Biochemist: The target is a polyketide cyclase from Mycobacteriaceae.

Its sequence: MYPCDPVGLELIKTARFRSTNSVNLSITPGQLWQVLEDAEAWPQWSYVTRMTWTGSGPLRVGSTRAIETRSGGRVVDEIIAWHPQVHLAFRVNAVSVPTEGASVEEFRIEPTPRGCRLTWTLAHDPKKASLGVKLIARTVMSAKYRQYLAKLGKYTEQRFGVSI

The starting minibinder: MTEEERERHARYERFAKELADLLGPSVGFLKRFMSADEQDDVDLLEAGVIGAKAALERERRENN

Structure prediction before any mutation:
């Protein structure tokens, strides 16, 4: 495992690569929060194929999880924001494949008349990137994140019995 | 593994390598979100290679 730079939410504002995508969901913020804290749910909709919260006790800032990804890689990340039904963020602490720089993922939840809106942001800071590289990486990441957010929509509709 | 799966995986690795050759190894983080088993992901990497070539050509013209 290769360590990543310890960063906070400031990376969202400064990172060379950012991808922000949203989905409207027919479930409540409370129901979505149940999904986000449920280790068994993540493989049903996201790039995670397996995960475990690695500590004991209640989840909070500083809690860590171990993740396996679709590429077969392993990631250890840490909660850096924990505001139930509103705001969840992780930083990457270690990866099984060497990478440059730092990564943060952020989930923001807003109530809506029909349920809630989830906004998912990836911020990644490589050291040497041209404008063209930044644009290409952002485009590919946005396409994948939109695909995963669509899967989240389907998963939550099935889990909580809302209409298609 | 079927011949189709083998061919898809070979294309995936070729486009991923080509993208890293054009843009540097730091784009390797994209693989975290992708799978060689999904045709749409192979197509996304191919589109990325095409876009990277166009972006690098635009940069070359601006420096001449």
């Amino acid at each position: 495992m290769y360590p990543c730079d310890p960063v906070g939410l400031e990376l969202i504002k400064t990172a060379r690569f950012r991808s922000t995508n949203s989905v409207n969901l027919s479930i409540t913020p409370g129901q979505l929060w149940q999904v986000l804290e449920d280790a068994e749910a993540w493989p049903q909709w996201s790039y995670v194929t397996r995960m475990t919260w690695t500590g004991s006790g209640p989840l909070r800032v500083g809690s860590t999880r171990a993740i396996e990804t679709r590429s077969g890689g392993r990631v250890v990340d840490e909660i850096i924001a924990w505001h139930p039904q509103v705001h969840l963020a992780f930083r990457v602490n270690a990866v099984s494949v060497p990478t440059e720089g730092a990564s943060v993922e952020e989930f923001r939840i807003e109530p809506t008349p029909r349920g809630c809106r989830l906004t998912w942001t990836l911020a990644h800071d490589p050291k040497k990137a041209s404008l063209g590289v930044k644009l290409i990486a952002r485009t590919v990441m946005s396409a994948k994140y939109r695909q995963y957010l669509a899967k989240l929509g389907k998963y939550t509709e099935q889990r909580f019995g809302v209409s298609i | 593994m079927t011949e189709e799966e083998r061919e898809r995986h070979a294309r995936y690795e070729r486009f991923a390598k080509e993208l890293a050759d054009l843009l540097g190894p730091s784009v390797g983080f994209l693989k975290r979100f992708m799978s060689a088993d999904e045709q749409d992901d192979v197509d996304l990497l191919e589109a990325g290679v095409i876009g990277a070539k166009a972006a690098l050509e635009r940069e070359r013209r601006e420096n001449n």

Structural biologist: All structures and binding effects here come from computed models of the complex, not from measurements.

Biochemist: What does M34F do? The binder's loop residue Met34 rests against target Val140.

Structural biologist: Predicted affinity is higher, and this variant becomes the working design. Phe34 keeps that contact and adds the target's Met141 and Lys144. The broad ring probably covers this stretch of helix better than methionine does.

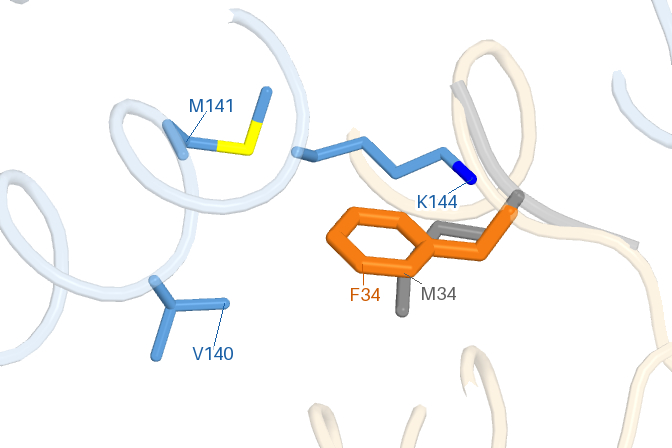
M34F beside target Val140, Met141 and Lys144, with the old side chain gray, the new one orange and target residues blue. Only one of the repeated predictions is pictured each time, with dashes for its possible hydrogen bonds; a bond that most other predictions lack is treated as absent in the text.

Biochemist: And L56K? Leu56, in the binder's third helix, contacts target Val133.

Structural biologist: The predicted effect is negative, so leucine stays. Lysine only grazes Val133, and a flexible, charged side chain is likely a poor partner for valine.

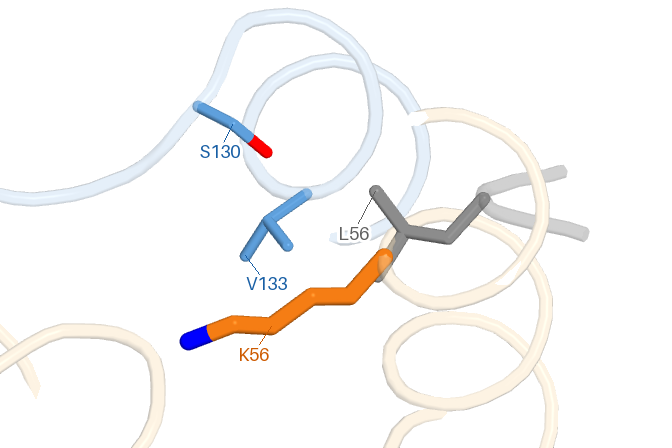
L56K with target Ser130 and Val133.

Biochemist: Gly28, in the binder's second helix, brushes target Val97, Pro98 and Thr99. What about G28I?

Structural biologist: Predicted affinity hardly moves, and glycine is kept. Isoleucine settles against Val97, but gains and losses elsewhere in the interface may cancel out.

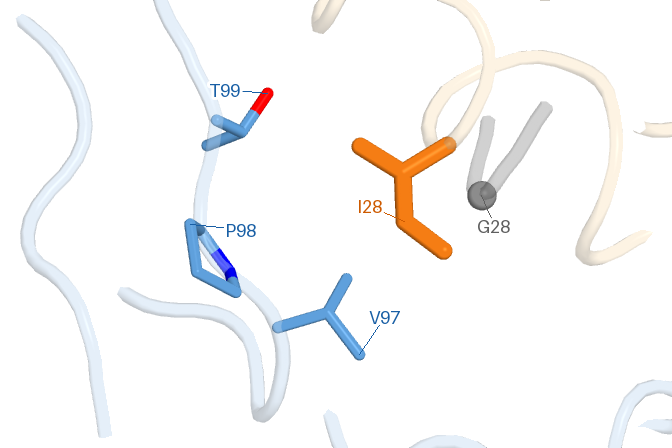
G28I near target Val97, Pro98 and Thr99.

Biochemist: S26H changes a binder loop serine that touches target Thr99 and hydrogen-bonds to its backbone. How does it fare?

Structural biologist: The predicted effect is positive, and the mutation joins the working design. His26 hydrogen-bonds to the backbone of target Pro98 and lies against both Pro98 and Thr99. Its ring seems to suit this loop by combining a polar bond with a wider contact surface.

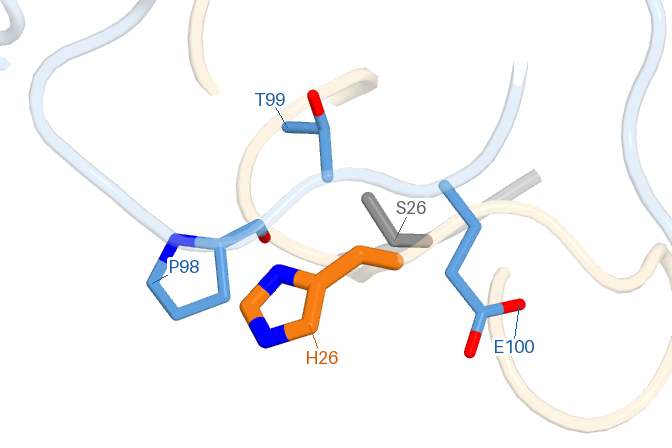
S26H alongside target Pro98, Thr99 and Glu100.

Biochemist: Back at binder Leu56, against target Val133, what does L56M give?

Structural biologist: Much lower predicted affinity, so it is dropped. Methionine still contacts Val133, as does binder Ala52 now, so the contacts don't explain the loss. Leucine's branched shape may matter.

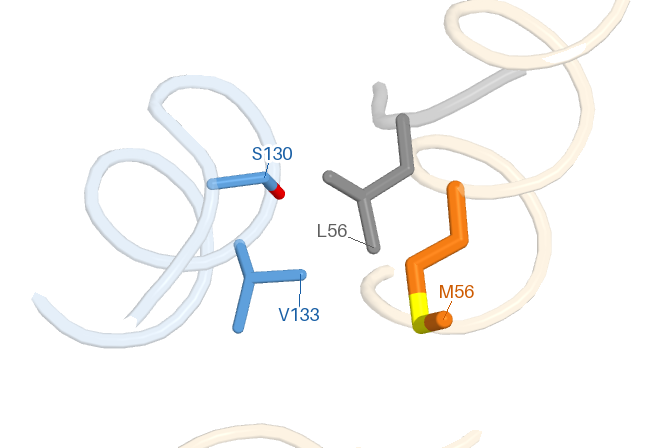
L56M with target Ser130 and Val133.

Biochemist: Lys31, in the binder's second helix, makes a backbone hydrogen bond to target Ser71. What happens with K31H?

Structural biologist: The predicted effect is strongly negative, and lysine remains. The Ser71 bond survives, but binder Pro25 leaves target His124 and Pro126, and binder His26 loses its bond to Pro98. The harm may be indirect, through a shift in that binder loop.

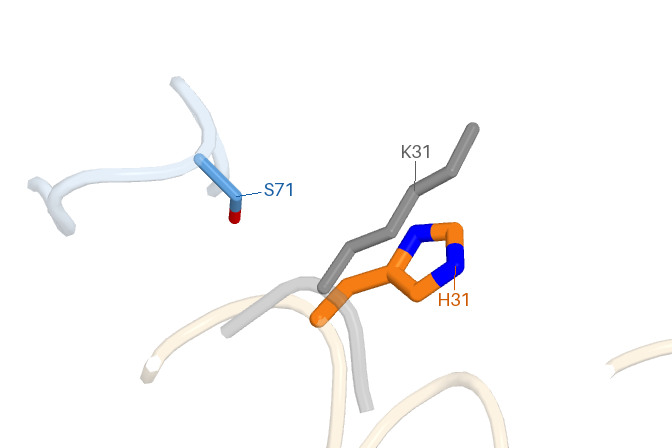
K31H next to target Ser71.

Biochemist: In the same helix, Phe29 sits against target Phe17, Leu122 and His124. What about F29M?

Structural biologist: Predicted affinity is far lower, so Phe29 stays. Methionine keeps His124 but otherwise moves to the target's Cys4, Thr99 and Gly101 through Ser103, and binder His26 loses its bond to Pro98. A rigid aromatic ring probably fits the target's strands better.

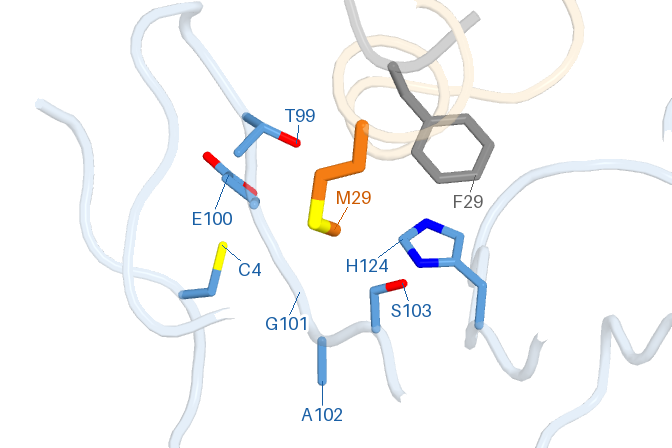
F29M among target Cys4, Thr99 through Ser103, and His124.

Biochemist: Its binder neighbor Leu30 only skims target Met141. Does L30I matter?

Structural biologist: The predicted effect is neutral, and leucine is retained. Isoleucine makes no consistent target contact, suggesting there was little to lose.

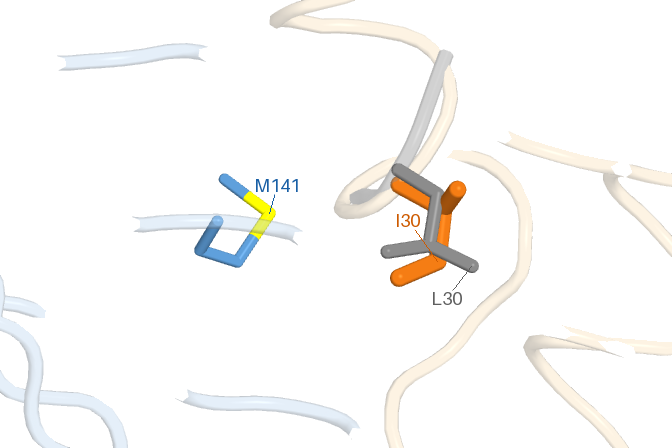
L30I near target Met141.

Biochemist: What of H26T? Binder His26 touches target Pro98 and Thr99 and bonds to the Pro98 backbone.

Structural biologist: This variant has lower predicted affinity, so histidine stays. Threonine contacts target Thr99 and Glu100 without the hydrogen bond, and may be too short to reach Pro98.

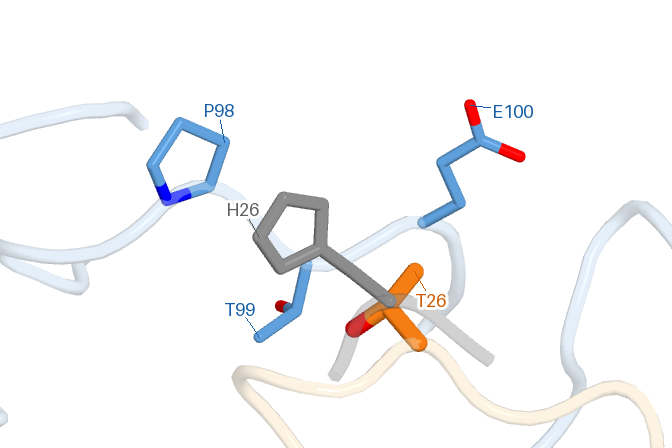
H26T alongside target Pro98, Thr99 and Glu100.

Biochemist: Leu22, in the binder's first helix, has marginal contact with target Val133. How does L22F do?

Structural biologist: It has a large negative predicted effect and is set aside. Phe22 gains a backbone hydrogen bond to target Ser130, but binder Leu23 loses target Ala137, and binder Pro25 loses His124 and Pro126. The bulkier ring may dislodge its neighbors.

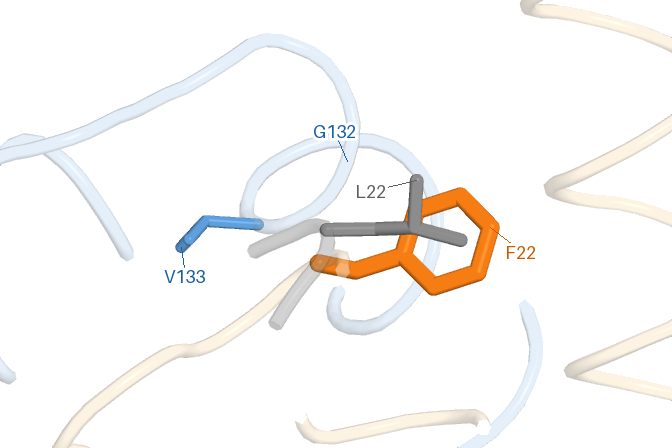
L22F beside target Gly132 and Val133.

Biochemist: And P25W? That binder loop proline rests on target His124 and Pro126.

Structural biologist: Predicted affinity comes out higher, and Trp25 enters the working design. It keeps both contacts and also reaches the target's Phe17, Ala137 and Met141. The large indole likely fills a mostly nonpolar space between the target's strands and helix.

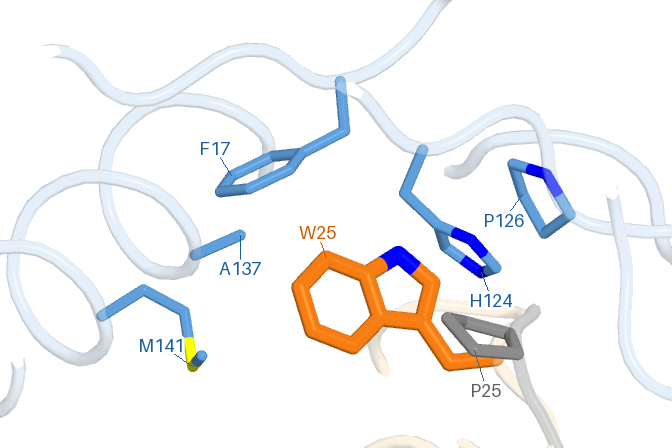
P25W among target Phe17, His124, Pro126, Ala137 and Met141.

Biochemist: Next door, binder Gly24 lightly touches target Pro126, Lys128 and Ala129. What does G24W do?

Structural biologist: Predicted affinity is about the same, so glycine stays. This tryptophan lies against target Lys128 and Ser130, polar loop residues that probably offer little reward for a large ring.

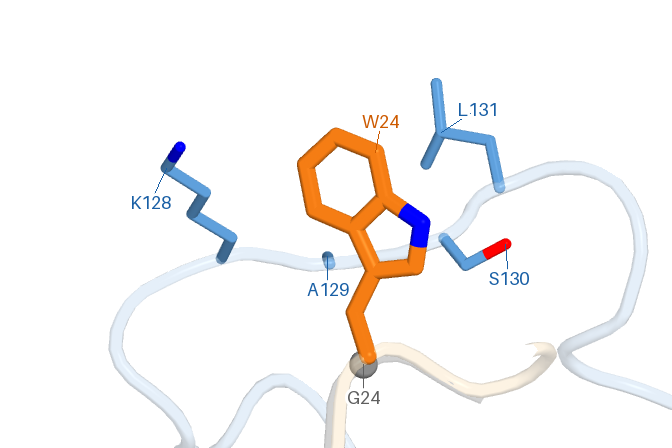
G24W with target Lys128, Ala129, Ser130 and Leu131.

Biochemist: Binder Phe34 covers target Val140, Met141 and Lys144. What about F34D?

Structural biologist: Predicted affinity is sharply lower, and phenylalanine is kept. Aspartate retains Lys144 and adds a backbone hydrogen bond to target Ser71, but gives up Val140 and Met141, while binder Glu38 loses its salt bridges. New polar contacts apparently cannot replace the hydrophobic ones.

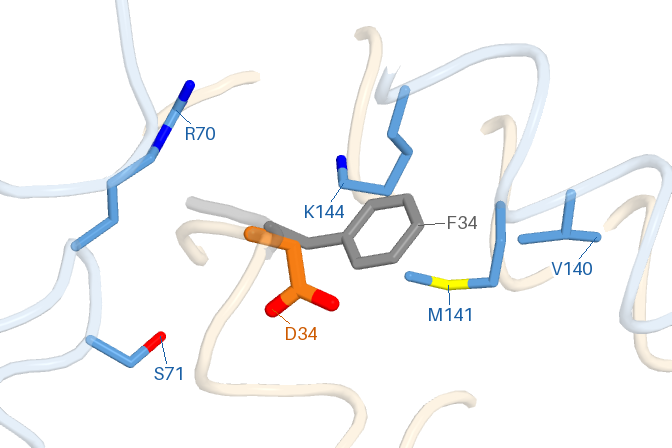
F34D with target Arg70, Ser71, Val140, Met141 and Lys144.

Biochemist: Gly51, in the binder's third helix, just reaches target Ile136. And with G51A?

Structural biologist: There is essentially no predicted change, so the working design stands. The added methyl meets Ile136, perhaps too small a gain to register.

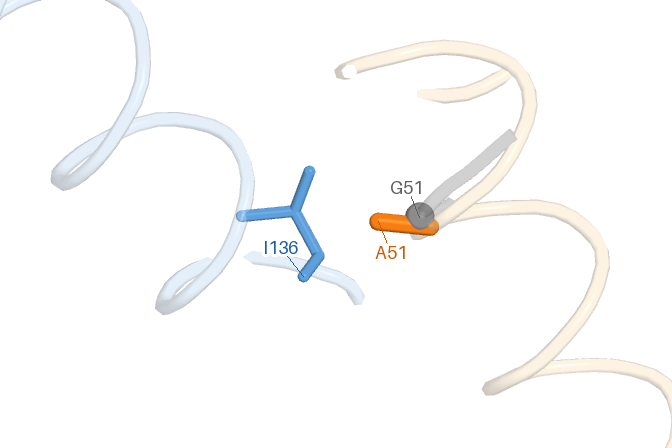
G51A next to target Ile136.

Biochemist: A turn away, binder Gly48 grazes target Ile136 and Val140. How does G48F fare?

Structural biologist: The predicted effect is negative, and it is not kept. The ring contacts target Val140 and Ala143, but binder Trp25 loses His124, Phe34 loses Met141, and Glu38 loses its salt bridge to Lys144. Bulk here may wedge other contacts apart.

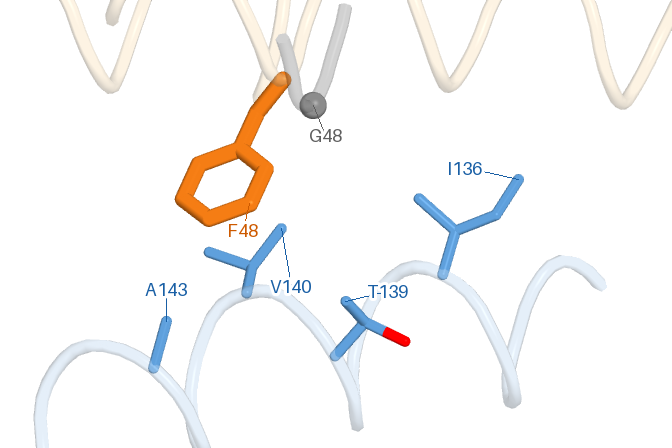
G48F beside target Ile136, Thr139, Val140 and Ala143.

Biochemist: What about G28L, where the binder's glycine has only faint contact with target Val97?

Structural biologist: Predicted affinity holds level, and glycine remains. Like isoleucine, leucine rests on Val97, so covering that residue seems to bring little net benefit.

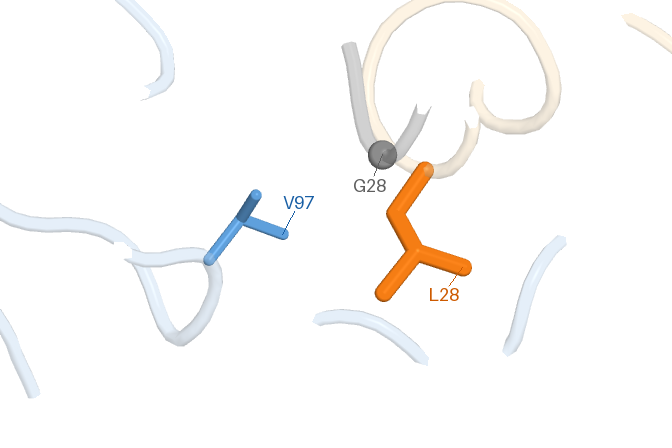
G28L near target Val97.

Biochemist: The binder's loop residue Glu38 forms salt bridges with target Arg70 and Lys144. What does E38A do?

Structural biologist: The predicted effect is negligible, and glutamate stays. Alanine loses both bridges and has no stable target contact. Such charge pairs may gain little more than it costs to strip water from them.

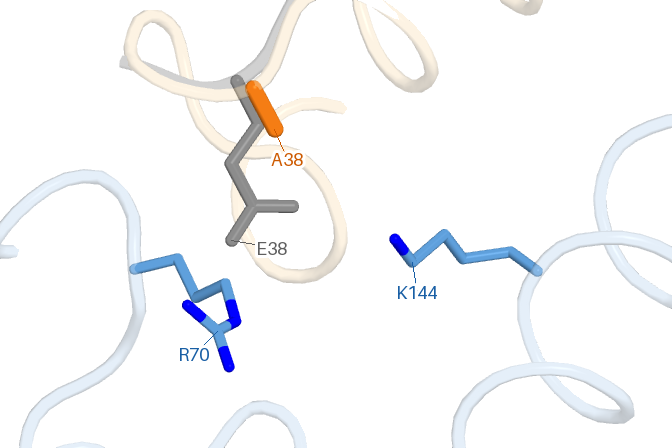
E38A with target Arg70 and Lys144.

Biochemist: Binder Phe29 now contacts target Glu100, Leu122 and His124. What happens with F29N?

Structural biologist: Predicted affinity is lower, so the ring is retained. Asparagine hydrogen-bonds to Glu100 but leaves Leu122 and His124, and binder Trp25 loses target Ala137 and Met141. As with methionine, the missing aromatic fit is the likely cause.

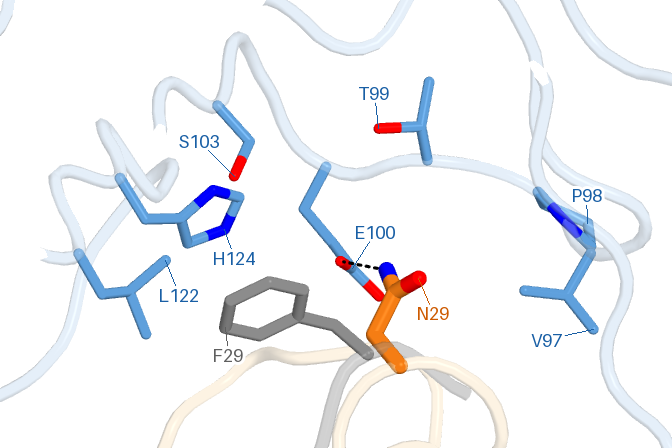
F29N among target Val97 through Glu100, Ser103, Leu122 and His124.

Biochemist: And K31R, at the binder lysine whose backbone bonds to target Ser71?

Structural biologist: Predicted affinity is little changed, and lysine is kept. Arginine preserves that bond, but so did histidine, which suggests that a long, flexible, positive side chain matters in a way the direct contacts don't show.

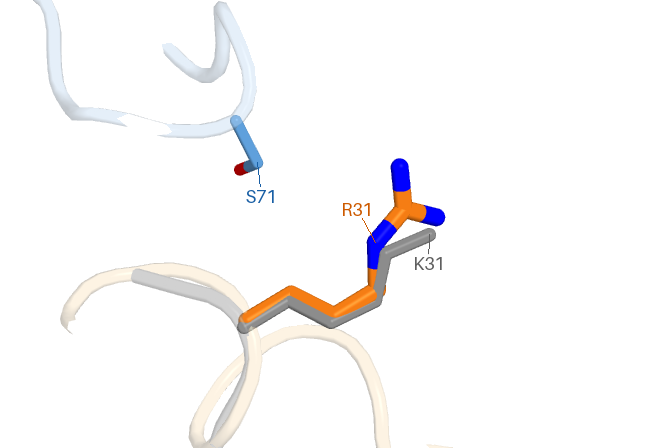
K31R next to target Ser71.

Biochemist: Which design comes out best overall?

Structural biologist: The one carrying M34F+S26H+P25W. Its predicted affinity is far higher than the starting design's, and its interface is modelled with confidence.

Its sequence: MTEEERERHARYERFAKELADLLGWHVGFLKRFFSADEQDDVDLLEAGVIGAKAALERERRENN

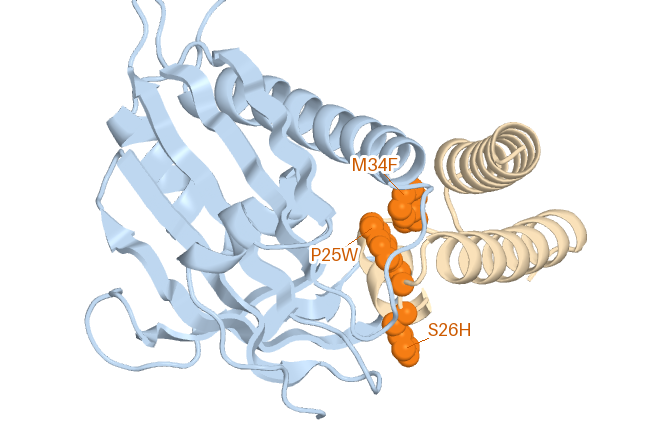
The final complex, with the target pale blue, the binder pale orange and the side chains changed by M34F+S26H+P25W as orange spheres.

Biochemist: So what does this target want from a binder?

Structural biologist: The predictions favor aromatic side chains along its strands and the adjoining helix. On the binder, that means tryptophan at 25 reaching from target Phe17 and His124 to Ala137 and Met141, phenylalanine at 29 against Leu122 and His124, and phenylalanine at 34 over Val140, Met141 and Lys144. They also favor histidine at 26 for the target's Pro98 backbone, leucine at 56 against Val133, and lysine or arginine at 31. The binder's Leu23, Arg32, Phe33, Ser35, Asp41 and Leu44 also make contact in the model, but no variant tests them.

The predictions argue against giving up the rings at binder positions 26, 29 and 34, placing phenylalanine at 22 or 48, putting histidine at 31, or swapping Leu56 for lysine or even methionine. Extra contact at 24, 28 or 51 makes little predicted difference, as does removing the Glu38 salt bridges. Added bulk appears to pay best where it extends an existing contact without displacing the rest of the interface.